# Nanobody design against a MerR-family regulator

The starting design was a nanobody (VHH) of 123 residues that used CDR2 and CDR3 to sit against a MerR-family transcriptional regulator from Actinomycetes. The target sequence may represent just one domain of that protein.

Target: MLIGELSTQTGASVRSLRHYEKNGLLVAERGANGYRHFPESAVETVARIQVLLGAGLSVATIRQVLPCTIDATPRIVPCAQLSATLRRELDRLELQAAYLDRARFLISTMLAA

Starting design: QVQLVESGGGLVQAGGSLRLSCAASGRTLSNYLVAWFRQAPGKEREFVAAVLLQGGRIYADSVKGRFTISRDNAKNTVFLQMNSLKPEDTAVYYCAAVLLFGSLSSSEEYDYWGQGTQVTVSS

The predicted pose of the binder on its target:
């Protein structure tokens, strides 16, 4: 499929899809017409990238860990590198959650006064 | 843990319409891949439609142009609008969700399932 069709099917912008290709997350082949063509599996690849971005991972980090997701079973399965990266992100998110909970508590207390 | 409850099934004449709802509780659906599957008696459960995290919508060929999947994050609900219904659409329809997946259309990939809602299309 062409990049426009992939964009429509995944909800990702064409600019985002080009960014993923530039960073090696998404691979196109030149078709008989000379244009880039993406396999049908590209839809699932983009959907996986969207999940990892939603977890707070950068495109650069996703590039580092994507090989263990490609070689895994039908699911994203943690390899050692992915597990270490996810632990660091979880720790960061837990600190942010604690900060936000404290802020919410303080504001709620001020409003109750 | 997410809990899914389907509703909106029933009996309808061919050419008619139904809107199925999949309401979630426990966790928000906004971070999940959500799909509808259906199963007719004696047949394998088959993929119908999925809604992706960034709003992409994927349909089985048999329902393209007739069915529309949508997500309302404020209501924590996914919908399946079914138009131009045919007798072959008769099945139990299931809502399913997964956070980490390998294949969109494989029912084995989905961790959470509703109990299903019956759709019967009479000729």
């Amino acid at each position: 499929m062409l990049i426009g069709e992939l964009s429509t099917q995944t909800g990702a912008s064409v600019r985002s899809l080009r960014h993923y290709e530039k960073n090696g997350l998404l691979v196109a082949e030149r078709g008989a017409n000379g244009y880039r063509h993406f396999p049908e599996s590209a839809v699932e690849t983009v959907a996986r990238i969207q999940v990892l971005l939603g977890a707070g991972l950068s495109v650069a980090t996703i590039r580092q860990v994507l090989p263990c997701t490609i070689d895994a079973t039908p699911r994203i399965v943690p390899c050692a590198q992915l597990s270490a990266t996810l632990r660091r992100e979880l720790d960061r998110l837990e600190l942010q959650a604690a900060y936000l909970d404290r802020a919410r508590f303080l504001i709620s207390t001020m409003l109750a006064a | 843990q997410v809990q899914l409850v389907e509703s909106g099934g029933g009996l309808v004449q061919a050419g008619g319409s139904l809107r199925l709802s999949c309401a979630a509780s426990g966790r928000t659906l906004s971070n999940y891949l959500v799909a509808w599957f259906r199963q007719a008696p004696g047949k394998e459960r088959e993929f119908v439609a999925a809604v992706l995290l960034q709003g992409g919508r994927i349909y089985a060929d048999s329902v393209k142009g007739r069915f529309t999947i949508s997500r309302d994050n404020a209501k924590n609900t996914v919908f399946l609008q079914m138009n131009s219904l045919k007798p072959e659409d008769t099945a139990v329809y299931y809502c399913a969700a997964v956070l980490l997946f390998g294949s969109l259309s494989s029912s084995e990939e989905y961790d959470y399932w509703g109990q299903g809602t019956q759709v019967t299309v009479s000729s």

Residues are numbered sequentially along each chain, not by an antibody scheme. All structures and binding outcomes here were predicted from models of the complex, and none was measured.

In CDR2, the backbones of Gly56 and Arg57 hydrogen-bonded to those of target Thr10 and Gln9, respectively. The binder's Leu52, Leu53, Gln54 and Ile58 lay against these helical target residues and the helix carrying Val43, Ala47, Gln50 and Val51. CDR3 placed Phe101 and Leu104 on that second helix and reached a target loop at Pro74 and Arg75.

Each design was made from, and compared with, the best one so far, called the reference.

## Edges of the CDR2 and CDR3 contacts

The I58R mutation ranked worse than the starting design. Ile58 in CDR2 had rested against target Gln9 and Val43, and with arginine the binder could not be placed reliably. A long, charged side chain was probably a poor substitute for a compact hydrophobic one against valine.

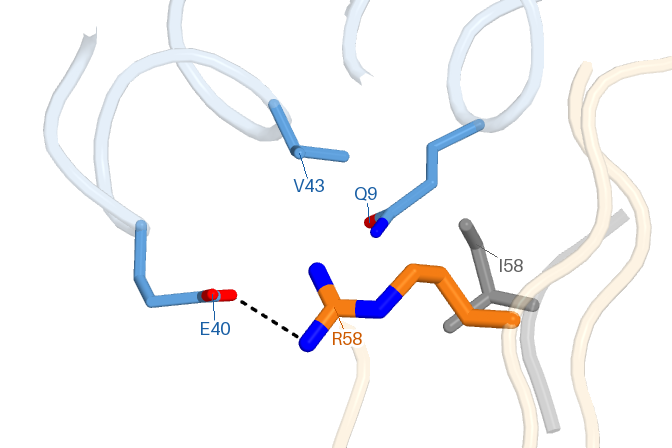
I58R beside target Gln9, Glu40 and Val43, with the old side chain in gray, the new one in orange and target residues in blue. The close-ups each come from a single predicted structure, whose polar contacts are dashed; the text follows the consensus of the predictions, so the two can differ.

S103P, in CDR3, gave a predicted loss. Ser103 had only grazed target Glu44 and Pro74, but its neighbors Gly102 and Leu104 both bonded to the target through their backbones. Proline restricts backbone geometry and may have disturbed this stretch, although the resulting model was too uncertain to show it.

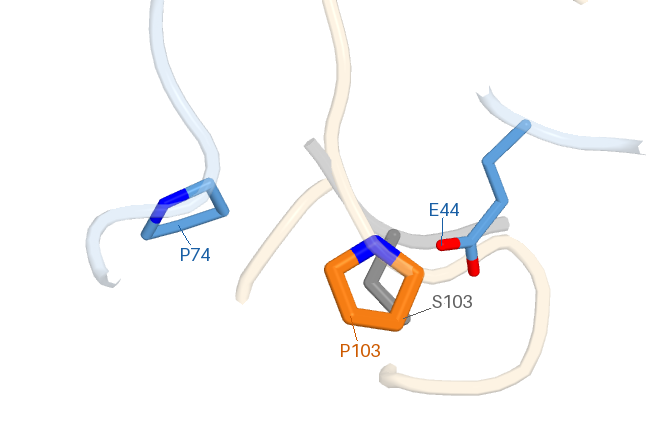
S103P with target Glu44 and Pro74.

With L100R, predicted binding was weaker. Leu100 in CDR3 had made only slight contact with target Val51, and the arginine design had no dependable binding mode. A positive charge may have been unwelcome near the target's hydrophobic Val51 and Ile76 and its own positive Arg75.

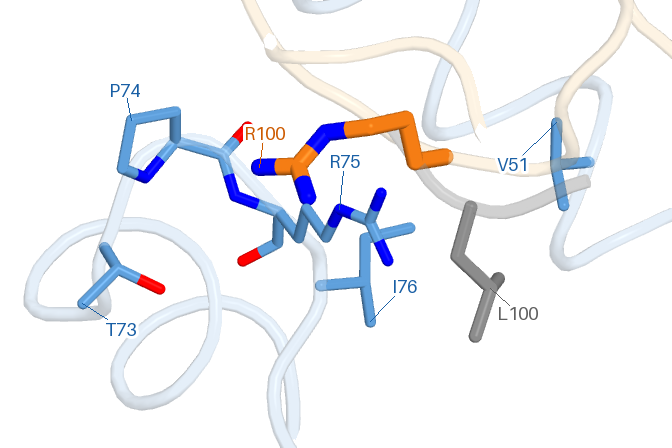
L100R laid onto the reference pose, with target Val51, Pro74, Arg75 and Ile76.

Q54S and E109Q together underperformed in silico. The binder's Gln54 had packed against and hydrogen-bonded to target Gln50, while Glu109 lay on target Pro74. The new complex was poorly defined. Serine may have been too short to reach Gln50, but the effects of the two mutations could not be separated.

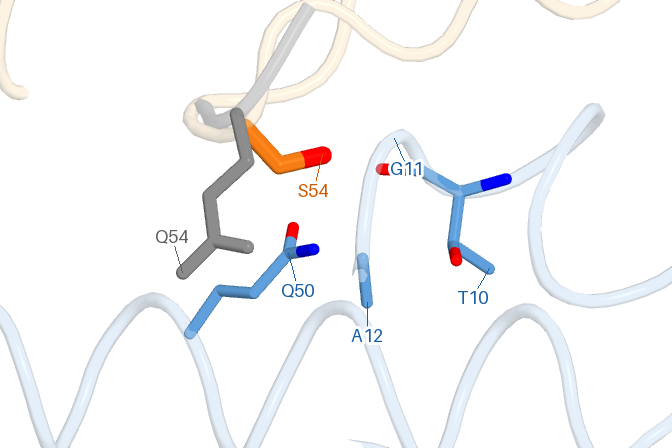
Q54S laid onto the reference pose, with target Thr10, Gly11, Ala12 and Gln50.

## The helical face and the Pro74–Arg75 loop

L52F was expected to reduce affinity. The binder's Leu52 had fitted against Thr10 and Ala47, bridging the target's helices, and phenylalanine left the binder's placement uncertain. Since the side chain stayed hydrophobic, the size and shape of the rigid ring were the likelier problem.

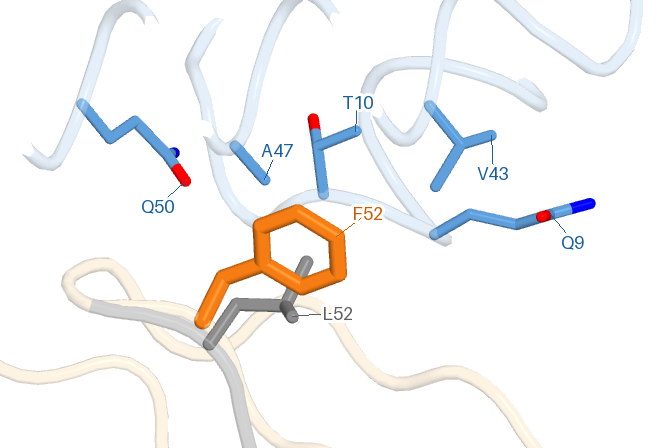
L52F among target Gln9, Thr10, Val43, Ala47 and Gln50.

A design combining L100E and E109Y ranked worse. It replaced the leucine at the edge of target Val51 with an acid, and the glutamate on target Pro74 with a bulky ring. No trustworthy pose emerged. The result was consistent with charge being unfavorable at position 100, though the tyrosine could equally have been responsible.

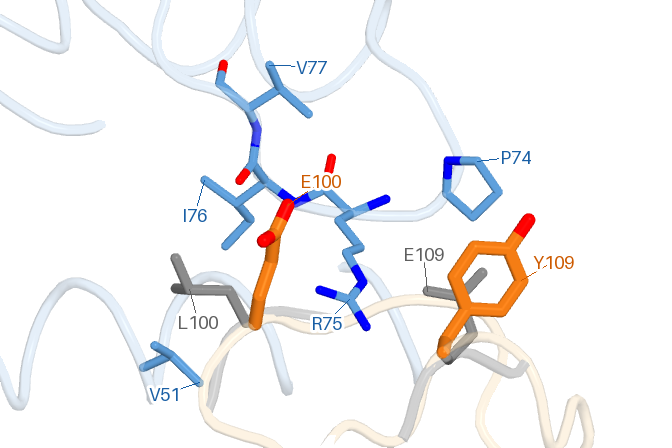
L100E and E109Y laid onto the reference pose, with target Val51, Pro74, Arg75 and Ile76.

D111A left predicted binding about the same, and the reference was kept. Asp111 in CDR3 had formed a salt bridge with target Arg75, whereas alanine made no lasting contact. The bridge apparently contributed little, as is common when charged partners can be well solvated on their own.

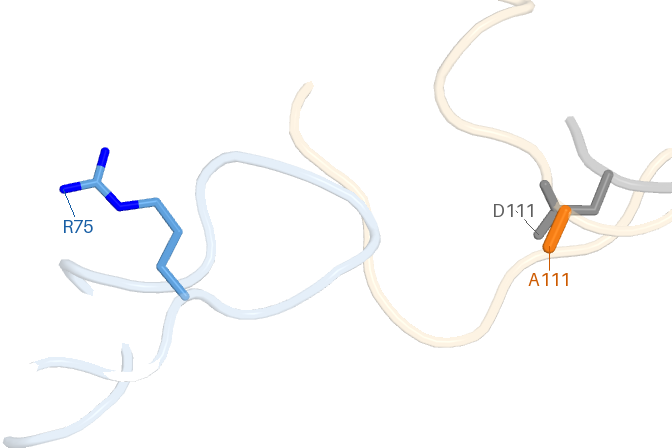
D111A and target Arg75.

A predicted loss followed I58Y. The isoleucine's fit against target Gln9 and Val43 again gave way to an unreliable model. Arginine and tyrosine are both larger and more polar than isoleucine, which suggested that this spot suited a compact, nonpolar side chain.

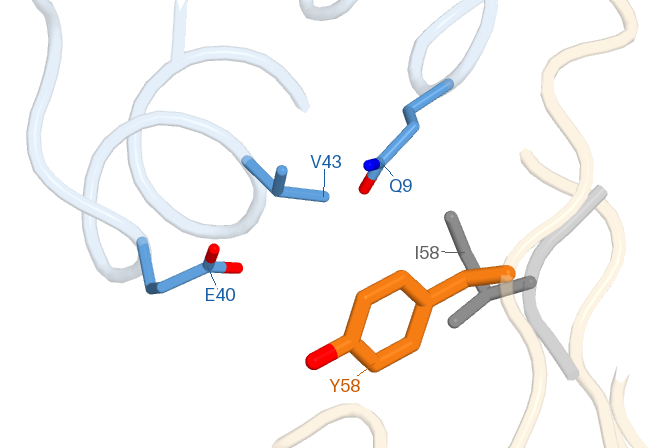
I58Y with target Gln9, Glu40 and Val43.

## CDR1 and the CDR2 turn

L33I outperformed the starting design in silico and became the reference. Leu33 in CDR1 had no consistent contact with the target, while isoleucine brushed its Ala47 and Val51. Moving the side-chain branch closer to the backbone may have improved the fit at this hydrophobic patch or helped support the neighboring binder loops.

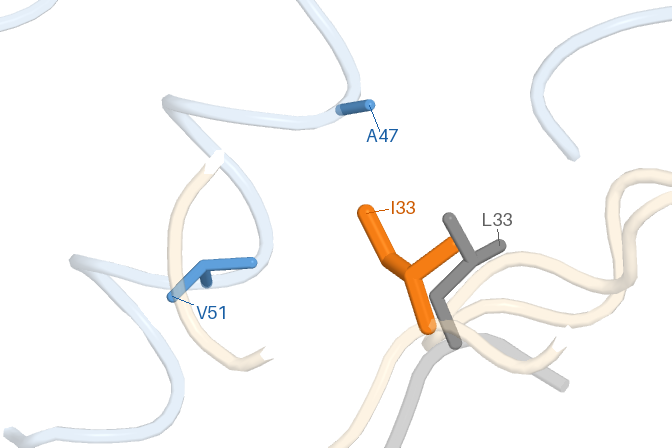
L33I near target Ala47 and Val51.

G56Q, made on the L33I reference, produced a large predicted loss. Gly56 had bonded backbone to backbone with target Thr10, and the glutamine design could not be docked convincingly. Glycine allows close approach and backbone angles that other residues disfavor, and this CDR2 turn may have needed either property.

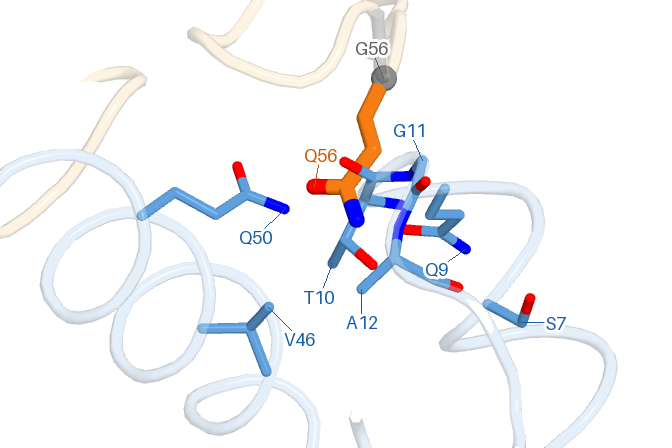
G56Q laid onto the reference pose, with target residues including Gln9, Thr10, Gly11 and Gln50.

The N31D design ranked about level with the reference and was not kept. Neither asparagine nor aspartate at this CDR1 position made sustained contact with the target, so the added charge presumably had little to act on.

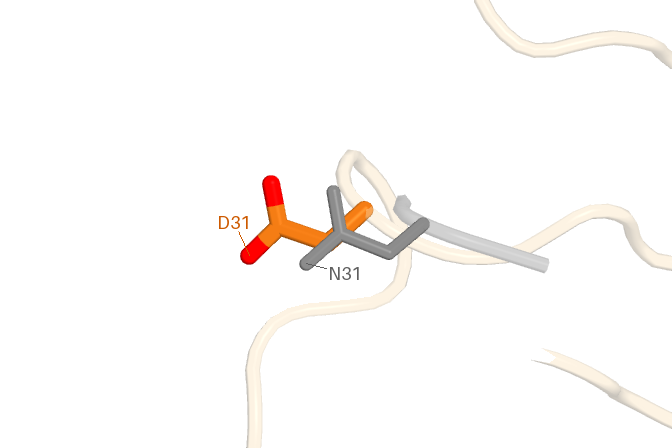
N31D, with no target residue close enough to be drawn.

Predicted binding was far weaker with L52Q. A polar amide replaced the leucine lying against target Thr10 and Ala47, and the model no longer settled on a clear arrangement. Burying an amide without hydrogen-bond partners is costly. Together with L52F, this suggested that the position needed both leucine's shape and its hydrophobicity.

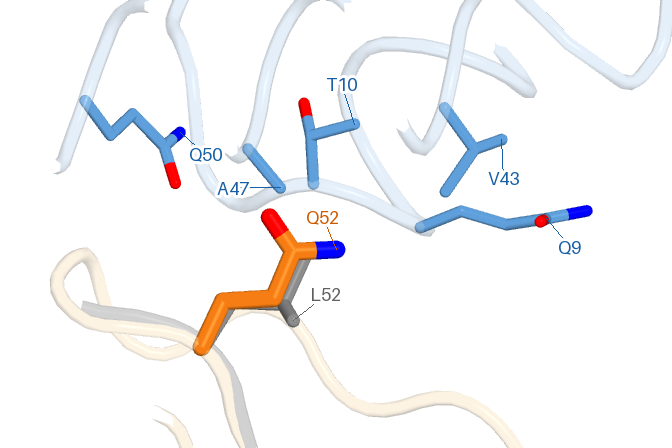
L52Q laid onto the reference pose, with target Gln9, Thr10, Val43, Ala47 and Gln50.

L29V gave a predicted gain and joined L33I in the reference. Neither side chain at this CDR1 position engaged the target steadily, and elsewhere the binder's Ile58 lost its contact with target Gln9. The contacts did not explain the gain, which may have arisen indirectly from packing within the nanobody.

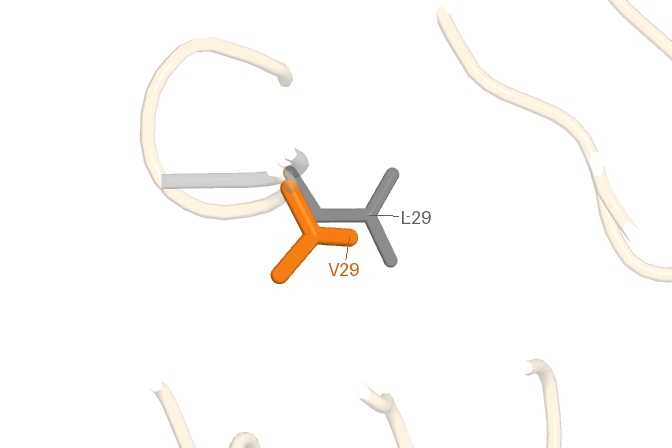
L29V, with no target residue near enough to appear.

Q54E ranked far worse than the updated reference. Glutamate nevertheless kept the glutamine's packing and hydrogen bond with target Gln50, and the binder's Ile58 regained contact with target Gln9. These contacts did not account for the loss. One possibility was the cost of partly burying a negative charge against a neutral partner.

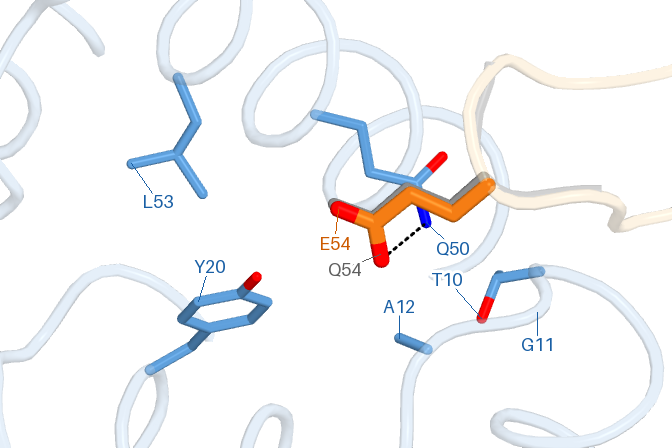
Q54E with target residues including Thr10, Ala12, Tyr20 and Gln50.

## CDR3 between helix and loop

S103Y was expected to reduce affinity. Where serine had lightly touched target Glu44 and Pro74, tyrosine packed against Glu44, and the backbone of the binder's Leu100 gained a hydrogen bond to target Arg75. The extra contact brought no predicted benefit. As with proline, the new residue may have strained a stretch of CDR3 better served by small, flexible serine.

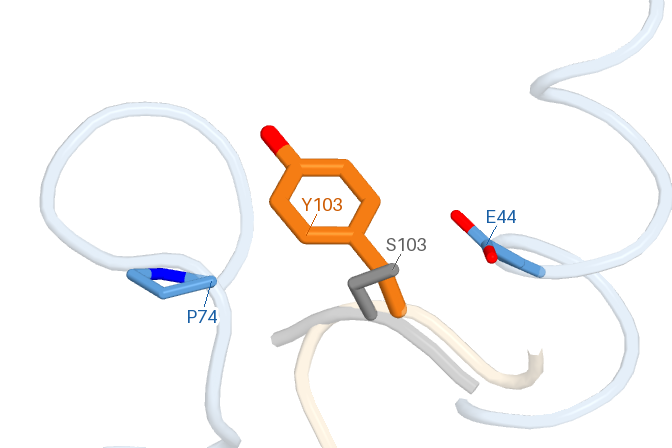
S103Y with target Glu44 and Pro74.

Pairing I33L with D111F caused a large predicted loss. The first mutation reversed the change that had brought CDR1 up to target Ala47 and Val51, and the second replaced the salt-bridge partner of target Arg75 with an aromatic ring. The pose became unreliable. Because D111A had been tolerated, loss of the bridge alone was an unlikely cause, but the reversion, the added bulk or both could have mattered.

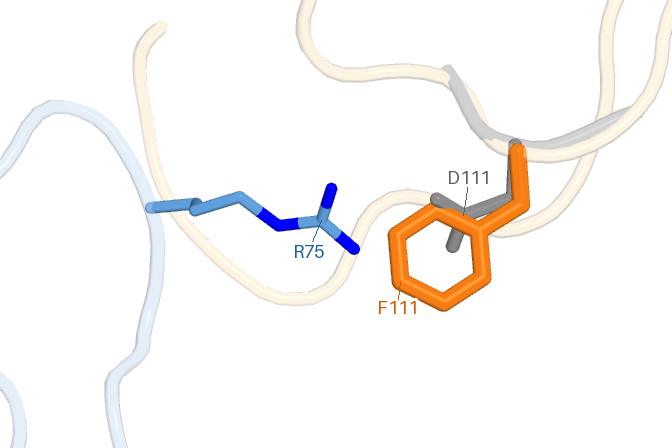
D111F laid onto the reference pose, with target Arg75.

G102L made little difference to predicted binding and was not carried forward. Leucine preserved the glycine's backbone hydrogen bond to target Arg48 but lost the one to the backbone of target Pro74. Unlike the glycine in CDR2, this one could apparently give way to a sizeable side chain, though without benefit.

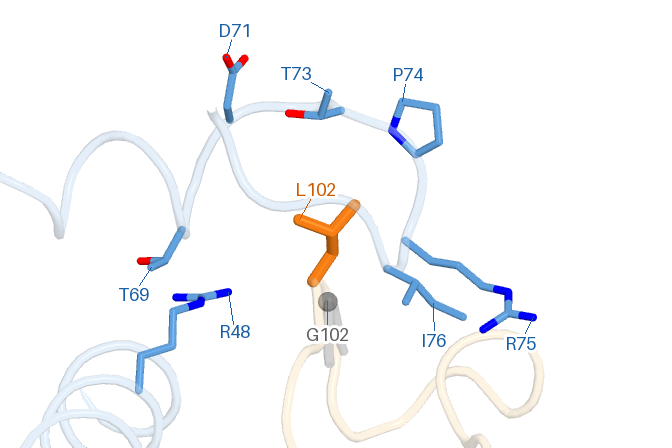
G102L with target residues including Arg48, Asp71, Thr73 and Pro74.

F101Y underperformed in silico by a wide margin. In the reference, Phe101 lay across Glu44, Ala47 and Arg48 of the target helix, whereas the tyrosine design had no well-defined pose. The only addition was a hydroxyl group, so the ring probably occupied a snug site with no room or polar partner for it.

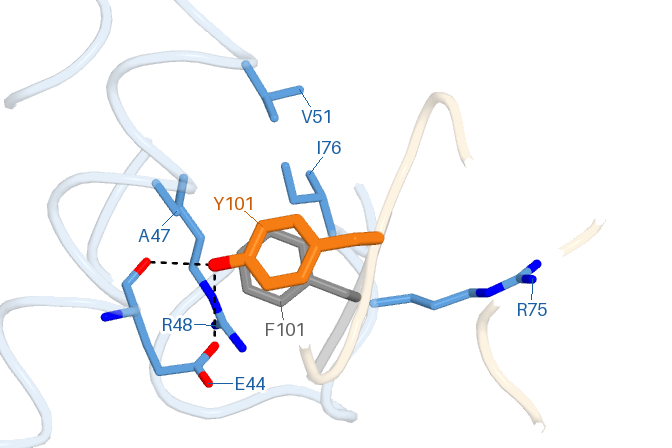
F101Y with target residues including Glu44, Ala47, Arg48 and Val51.

L100M and E109S together made predicted binding stronger, and both entered the reference. By this stage Leu100 rested on target Ile76, and methionine reached both Ile76 and Val51. Glu109 had lain against target Pro74 and Arg75 and hydrogen-bonded to the Arg75 backbone, while serine bonded to the Pro74 backbone instead. The binder's Glu108 also came against Pro74, and its Ile58 recovered contact with target Gln9.

Flexible, nonpolar methionine plausibly suited a patch where charged replacements had fared poorly, and the small serine may have let CDR3 settle against the loop. Neither mutation was tested alone, so the gain belonged to the pair.

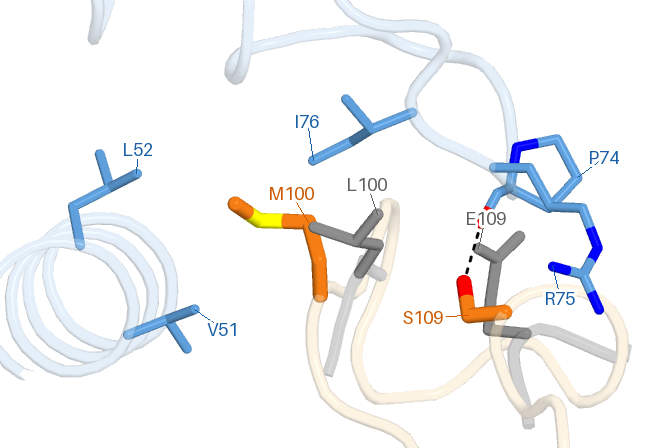
L100M and E109S with target Val51, Leu52, Pro74, Arg75 and Ile76.

## The interface as a whole

The best design overall carried L29V, L33I, L100M and E109S. It ranked far better than the starting design, and its interface was predicted with moderate confidence.

Final design: QVQLVESGGGLVQAGGSLRLSCAASGRTVSNYIVAWFRQAPGKEREFVAAVLLQGGRIYADSVKGRFTISRDNAKNTVFLQMNSLKPEDTAVYYCAAVLMFGSLSSSESYDYWGQGTQVTVSS

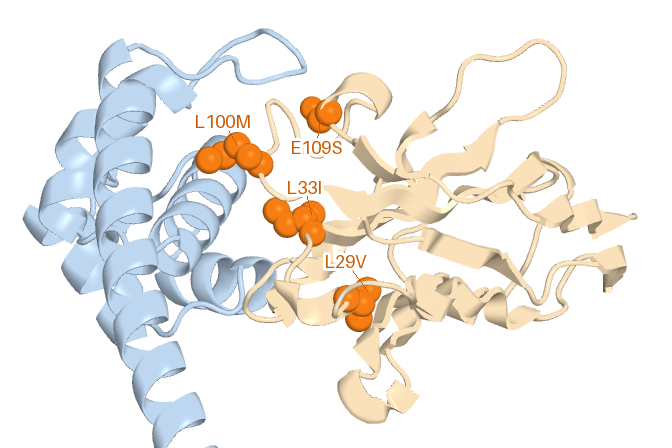
The whole final complex, with the target in pale blue, the binder in pale orange and side chains that differ from the start as orange spheres.

Against the target's helices, the predictions favored close-fitting nonpolar side chains: the binder's Leu52 on Thr10 and Ala47, Ile58 on Gln9 and Val43, and Phe101 across Glu44, Ala47 and Arg48. They also favored glycine at binder position 56, where the backbone met target Thr10, and neutral glutamine at 54, facing target Gln50. The binder's Leu53, Arg57 and Leu104 kept their contacts but were never varied.

Toward the target's loop, the models preferred methionine at binder position 100, spanning target Val51 and Ile76, combined with serine at 109 bonding to the Pro74 backbone. Serine was also the best residue tried at 103. In CDR1, isoleucine at 33 and valine at 29 were favored despite little or no direct contact. Binder positions 31, 102 and 111 each tolerated a substitution, even at the expense of the salt bridge to target Arg75.

The predictions argued against added bulk or polarity at binder positions 52, 58 and 101, glutamine at 56, charge at 54 or 100, and proline or tyrosine at 103. They favored preserving the snug fit on the helices and making modest, uncharged adjustments around it.